Mutating a minibinder against a Prosthecochloris four helix bundle protein

The target is a four helix bundle protein from Prosthecochloris: MGQVRPYQYSFEGLDVWHNARKLVLEIYRLTDGFPDSERYGLTSQVRRAVVSVVSNIAEGSARKNKKDQGHFYQMAYSSLMEVAYQLILSVDLGFMDASIHDQLKLNISEISNKLNALYRSCY

The starting binder is: DEERDKKFDEIDELTEEKEEIFDEIEEILKNNGKSPEGAAEIYEKLKQVQEIQKKIHAIQRTID

All structures and binding effects described here are computed predictions, with nothing measured.

The first step mutates binder Gln53 to Arg and His57 to Asp, and the modeled complex suggests tighter binding. Gln53 only grazes target Ser52, Ser79 and Glu82, whereas the longer, positive arginine hydrogen bonds to the serines and forms a salt bridge with the glutamate. Asp57 merely brushes target Arg48, so the arginine is the likelier contributor, though it is not tested alone. This design becomes the template, the basis for further mutation and comparison.

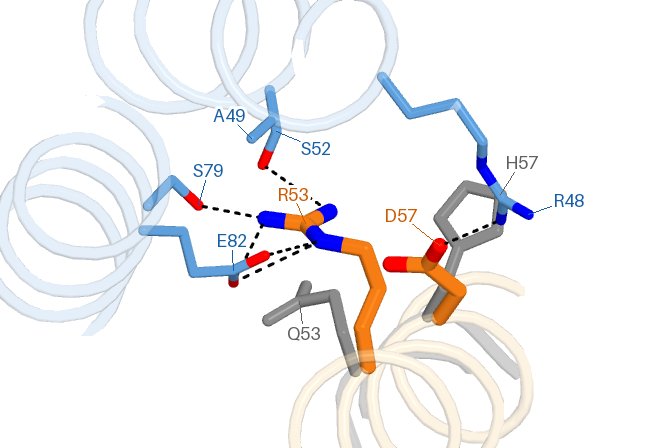
Gln53 to Arg and His57 to Asp near target Arg48, Ser52, Ser79 and Glu82, with old side chains gray, new ones orange and target residues blue. Dashes in these pictures mark polar contacts in a single prediction; the discussion ignores those that don't recur across predictions.

If binder Lys18 and Asp57 both go to Tyr, the binder is predicted to bind much worse. Lys18 hydrogen bonds to target Ser78 and pairs with Glu82, while a neutral ring just leans on the serine. Tyr57 gains contact with target Asn56 and Met75, apparently too little to compensate. The template stays.

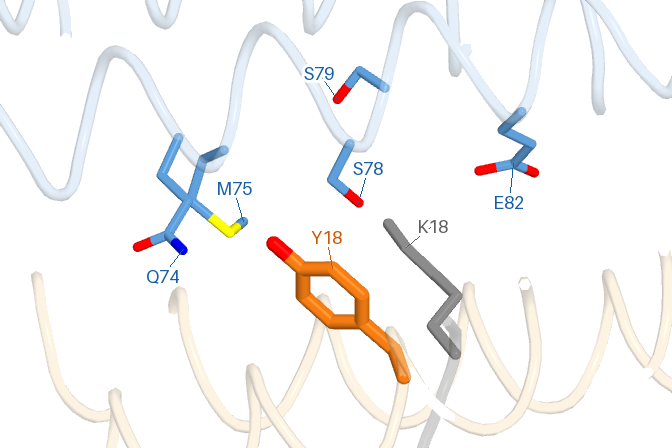
Lys18 to Tyr beside target Ser78 and Glu82.

With binder Asp12 to Ser, Leu29 to Val and Leu46 to Met, the modeled complex seems far more loosely bound. The shorter Val29 no longer reaches target Tyr85 and Ile88, and Met46 keeps Gln86 but lets go of Tyr85 and Leu89. Asp12 has little contact to lose, so thinner hydrophobic packing is the probable cause. None is kept.

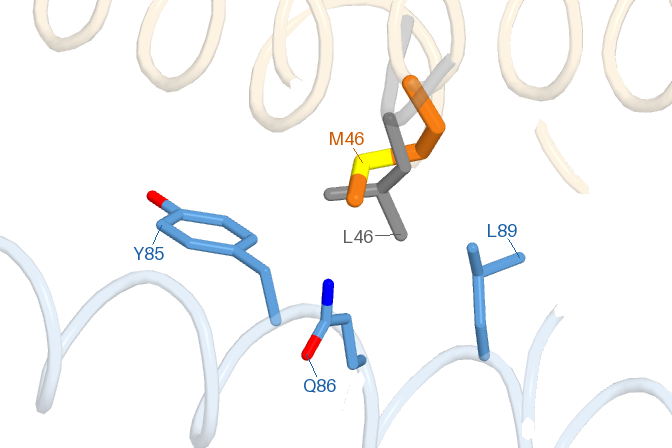
Leu46 to Met beside target Tyr85, Gln86 and Leu89.

Relative to the template, binder Phe8 to Gln, Leu46 to Ile and Gln60 to Tyr seem to strongly disfavor the predicted complex. The variant cannot be placed reliably, so only the old contacts guide us. The mutations remove a ring from target His71 and Phe72, reshape the leucine against Tyr85, and replace a hydrogen bond partner of Asn56 with something bulkier. The template stands.

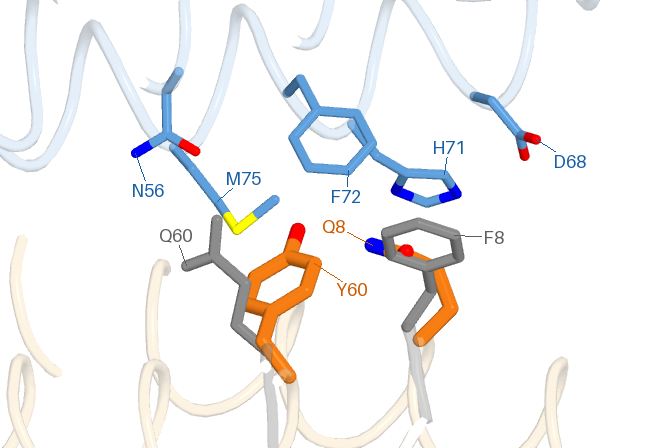
Gln60 to Tyr and Phe8 to Gln, overlaid on the template's pose, near target Asn56, His71, Phe72 and Met75.

Following binder Phe8 to Gln, Ile11 to Glu, Phe22 to Trp and Leu46 to Val, the binder is expected to bind much less tightly. Its position is again uncertain. All the original residues make nonpolar contacts, including Ile11 with target Met75 and Phe22 with Met81, Glu82 and Tyr85. Making some polar and resizing others plausibly spoils the fit along both binder helices. The set is dropped.

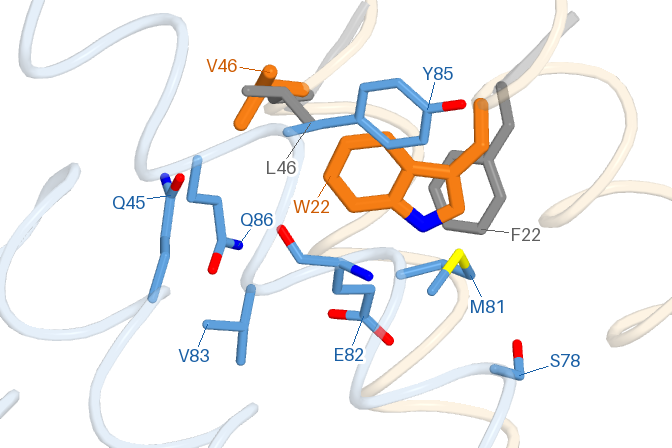
Phe22 to Trp and Leu46 to Val, overlaid on the template's pose, near target Met81, Glu82, Tyr85 and Gln86.

The next step takes binder Asp12 to Val, Tyr43 to Met and Gln50 to His, and the model suggests much looser binding. Tyr43 hydrogen bonds to target Glu38 and lies against Leu89; methionine does neither, only skimming Leu93. His50 preserves contact with target Gln45 and Val12 remains peripheral, which makes losing the tyrosine the leading suspect. The template is unchanged.

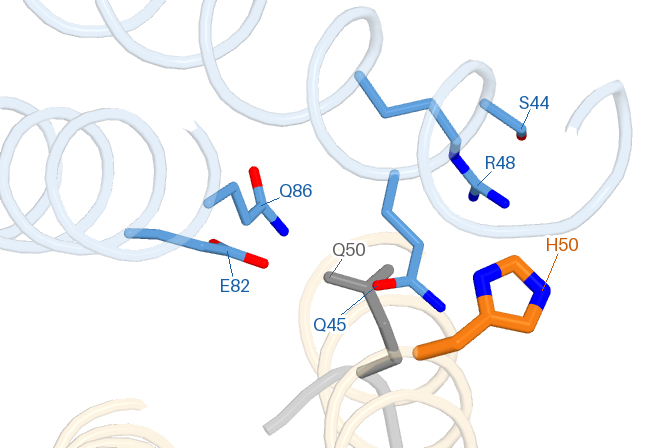
Gln50 to His near target Gln45, Arg48 and Glu82.

If binder Phe22 goes to Val, Leu29 to Val, Ala39 to Ser and Ile63 to Leu, predicted binding is far worse. Val22 holds target Tyr85 but not Met81 or Glu82, while Val29 and the unmutated binder Ile25 both lose that tyrosine. Ser39 gives up only faint contacts, and Leu63 gains target Phe72. Stripping the cover from Tyr85 probably outweighs that gain, and the variant is set aside.

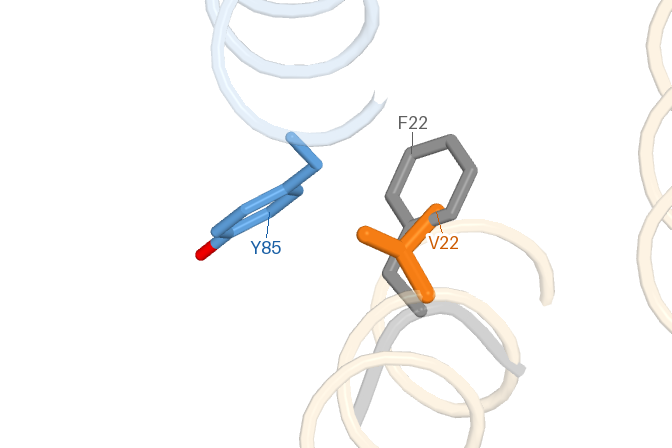
Phe22 to Val beside target Tyr85, with the old binder overlaid on the new pose.

With binder Phe8 to Tyr, Thr15 to Leu and Val49 to Ala, the computed complex seems more tightly bound. Tyr8 keeps a ring against target His71, gives up Phe72, and adds a hydrogen bond to Asp68. Leu15 settles onto target Gln74 and Met75, where threonine made only glancing contact nearby. Ala49 withdraws from target Glu82 as binder Arg53 packs closer to it. The credit cannot be divided, and all three enter the template.

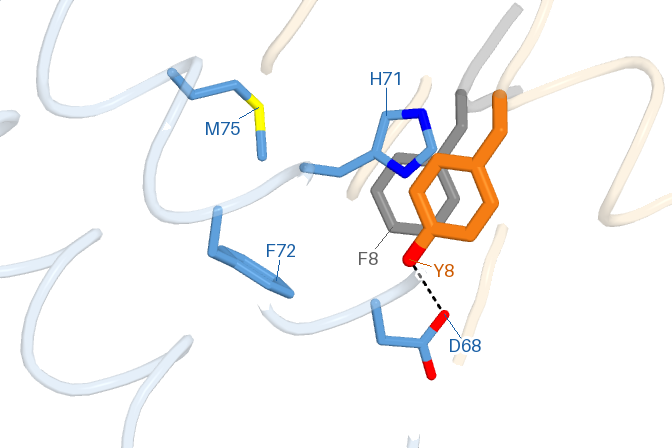
Phe8 to Tyr among target Asp68, His71, Phe72 and Met75.

Against this template, binder Leu15 to Val and Tyr43 to Phe are predicted to strongly disfavor complex formation. Val15 retains target Met75 but loses Gln74, and binder Asp12 loses a hydrogen bond to target His71. Phe43 actually adds target Leu42 and Gln45 to its Leu89 contact, so the contacts explain a drop this large only partly. Neither is kept.

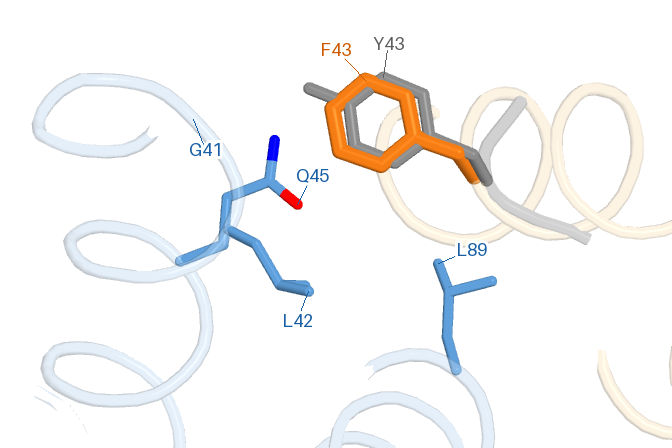
Tyr43 to Phe near target Leu42, Gln45 and Leu89.

Following binder Arg4 to Gln, Phe22 to Tyr, Ile25 to Leu and Asp64 to Gly, the binder is expected to bind far less tightly. No dependable arrangement emerges. Neutralizing the ends removes the charges that pair Arg4 with target Asp68 and Asp64 with target Arg63, while the other mutations alter side chains resting on Tyr85. Either could matter, and the template remains.

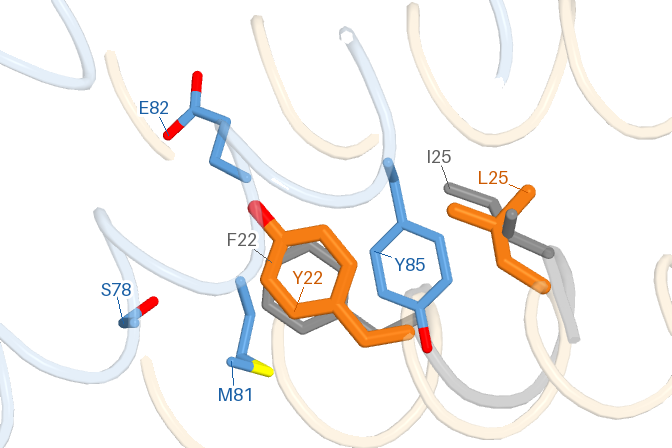
Phe22 to Tyr and Ile25 to Leu near target Met81, Glu82 and Tyr85.

For binder Asp12 to Tyr, Ile25 to Val and Leu46 to His, the modeled complex suggests a large loosening. His46 looks well connected, adding a hydrogen bond to target Gln45, and Tyr12 trades the bond to target His71 for contact with Gln74. But Val25 scarcely reaches target Tyr85, and binder Glu26 and Leu29 come away from it too. New contacts elsewhere seem a poor substitute for enclosing that ring. The template stays.

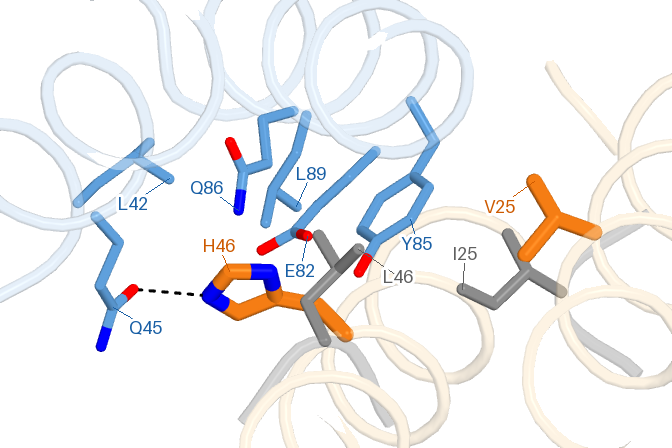
Leu46 to His and Ile25 to Val near target Gln45, Tyr85, Gln86 and Leu89.

If binder Asp12 goes to Ser and Phe22 to Lys, the binder should bind much worse, by prediction. Ser12 loses the hydrogen bond to target His71. Lys22 still lies along target Met81 and Tyr85, but loses Glu82 rather than forming a salt bridge with it. A flexible, charged chain is presumably a poor replacement for the broad phenyl ring. Both are discarded.

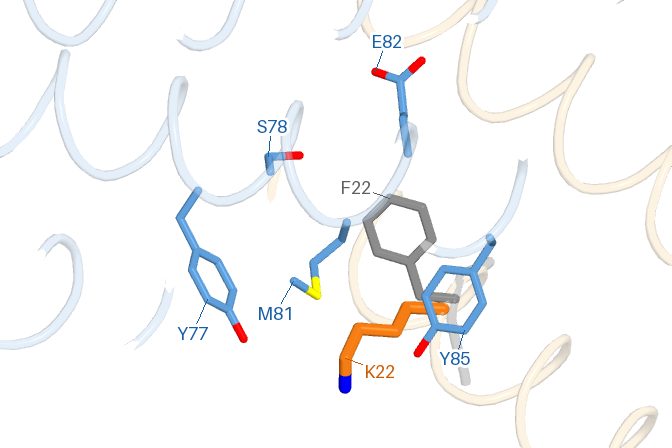
Phe22 to Lys near target Met81, Glu82 and Tyr85.

With binder Leu15 to Ile, Ile25 to Tyr, Lys34 to Ile and Arg53 to Gln, the predicted complex seems much more loosely bound. The binder's placement is too uncertain to read new contacts. Glutamine cannot replace the Arg53 salt bridge to target Glu82, and the side chains facing Met75 and Tyr85 change shape. Lys34 only skims target Asp92 to begin with. Nothing carries forward.

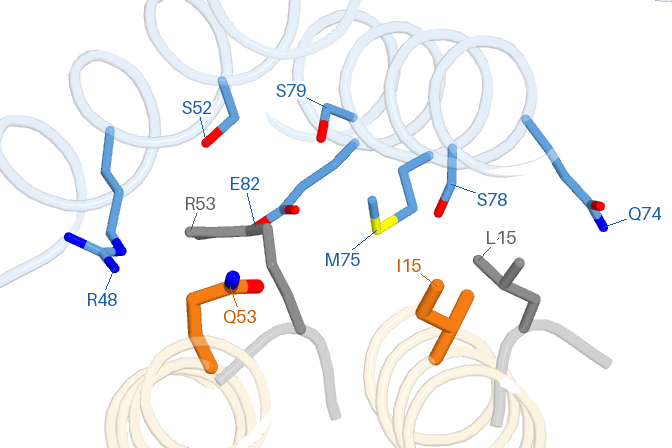
Arg53 to Gln and Leu15 to Ile near target Gln74, Met75 and Glu82.

Relative to the template, binder Asp12 to Asn, Ala49 to Asn, Arg53 to Ala and Asp64 to Tyr seem to greatly disfavor the modeled complex. Ala53 forfeits the salt bridge to target Glu82, which Asn49 hardly reaches, and Asn12 loses the bond to target His71. Tyr64 gains packing and a hydrogen bond to target Asp68, but gives up the salt bridge to Arg63. The lost charge pairs are a reasonable explanation, and the template holds.

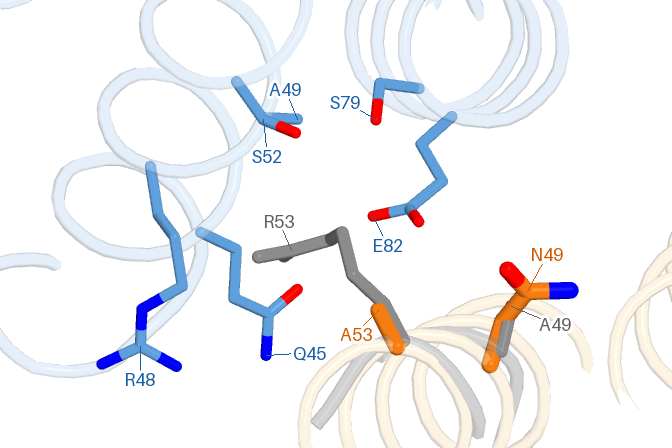
Arg53 to Ala and Ala49 to Asn near target Arg48, Ser52 and Glu82.

Following binder Leu15 to Met and Phe22 to Trp, the binder is predicted to bind much less tightly. Both mutations preserve hydrophobicity, yet no trustworthy pose results. Shape may therefore matter as well, for leucine against target Gln74 and Met75, for phenylalanine against Met81 and Tyr85, or for both. The pair is not adopted.

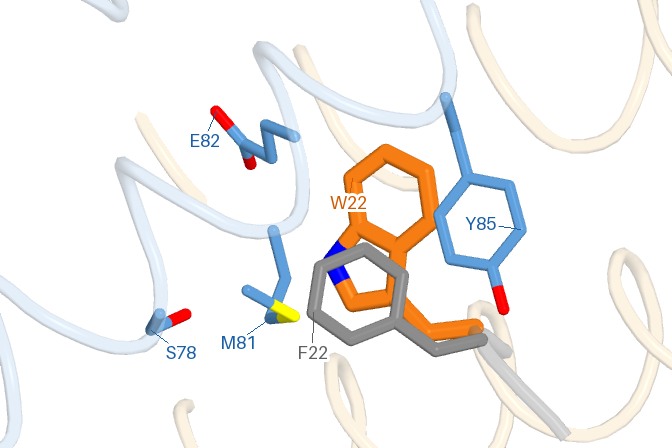
Phe22 to Trp near target Ser78, Met81, Glu82 and Tyr85.

With binder Glu26 to Met, Lys34 to Arg and Tyr43 to Ser, the model suggests much looser binding. The docking is unresolved here too. Methionine cannot reproduce the hydrogen bond from Glu26 to target Tyr85, and serine is probably too small to replace Tyr43 against Leu89. The mutation at peripheral Lys34 conserves charge and is less suspect. The template is retained.

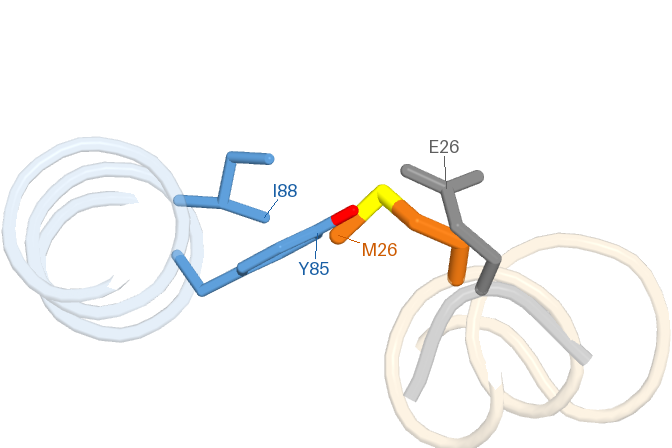
Glu26 to Met, overlaid on the template's pose, near target Tyr85 and Ile88.

If binder Arg4 goes to Lys, Pro36 to Lys, Gln50 to Ser and Gln60 to Ala, the binder is predicted to bind better. Lys4 preserves the salt bridge to target Asp68, and Ser50 eases away from Gln45. Little Ala60 touches target Met75 as well as Phe72, and binder Ile11 regains Met75, perhaps because the helices can sit closer. Binder Tyr43 hydrogen bonds to target Glu38 again, though Asp12 loses its bond to His71. Lys36 makes no lasting contact, so any benefit there is indirect. No mutation is isolated, and all four are kept.

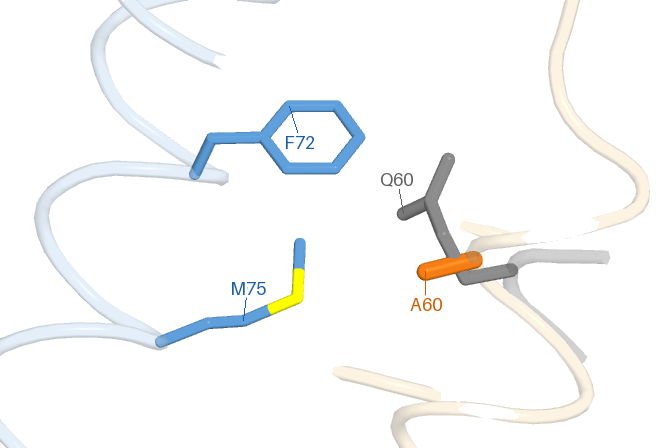
Gln60 to Ala beside target Phe72 and Met75.

That design is the best of the run, with a confidently modeled interface and much better predicted binding than the start: DEEKDKKYDEIDELLEEKEEIFDEIEEILKNNGKSKEGAAEIYEKLKQASEIRKKIDAIARTID

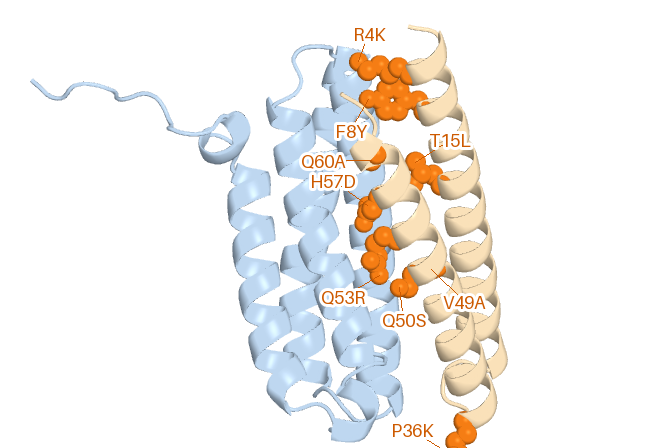
The final complex, with the target pale blue, the binder pale orange and side chains that differ from the start as orange spheres.

The predictions favor a binder that encloses the hydrophobic patch around target Met81, Tyr85, Ile88 and Leu89. Binder Phe22, Ile25, Leu29, Ile42, Tyr43 and Leu46 supply the packing, with Glu26 hydrogen bonding to target Tyr85 and Tyr43 to Glu38. Beside this patch, target Glu82 is best met by long positive side chains, binder Lys18 and Arg53.

Further along, the models favor nonpolar cover for target Met75 from binder Ile11, Leu15, Ile56 and a small Ala60. Binder Tyr8 offers a ring to target His71 and a hydroxyl to Asp68, which also pairs with a positive residue at binder position 4.

The predictions argue against shortening the side chains around target Tyr85, removing the charges that face Glu82, or trusting a swap at binder positions 15, 22 or 46 just because it is hydrophobic. Since mutations always came in groups, these preferences are inferred from recurring patterns rather than established residue by residue.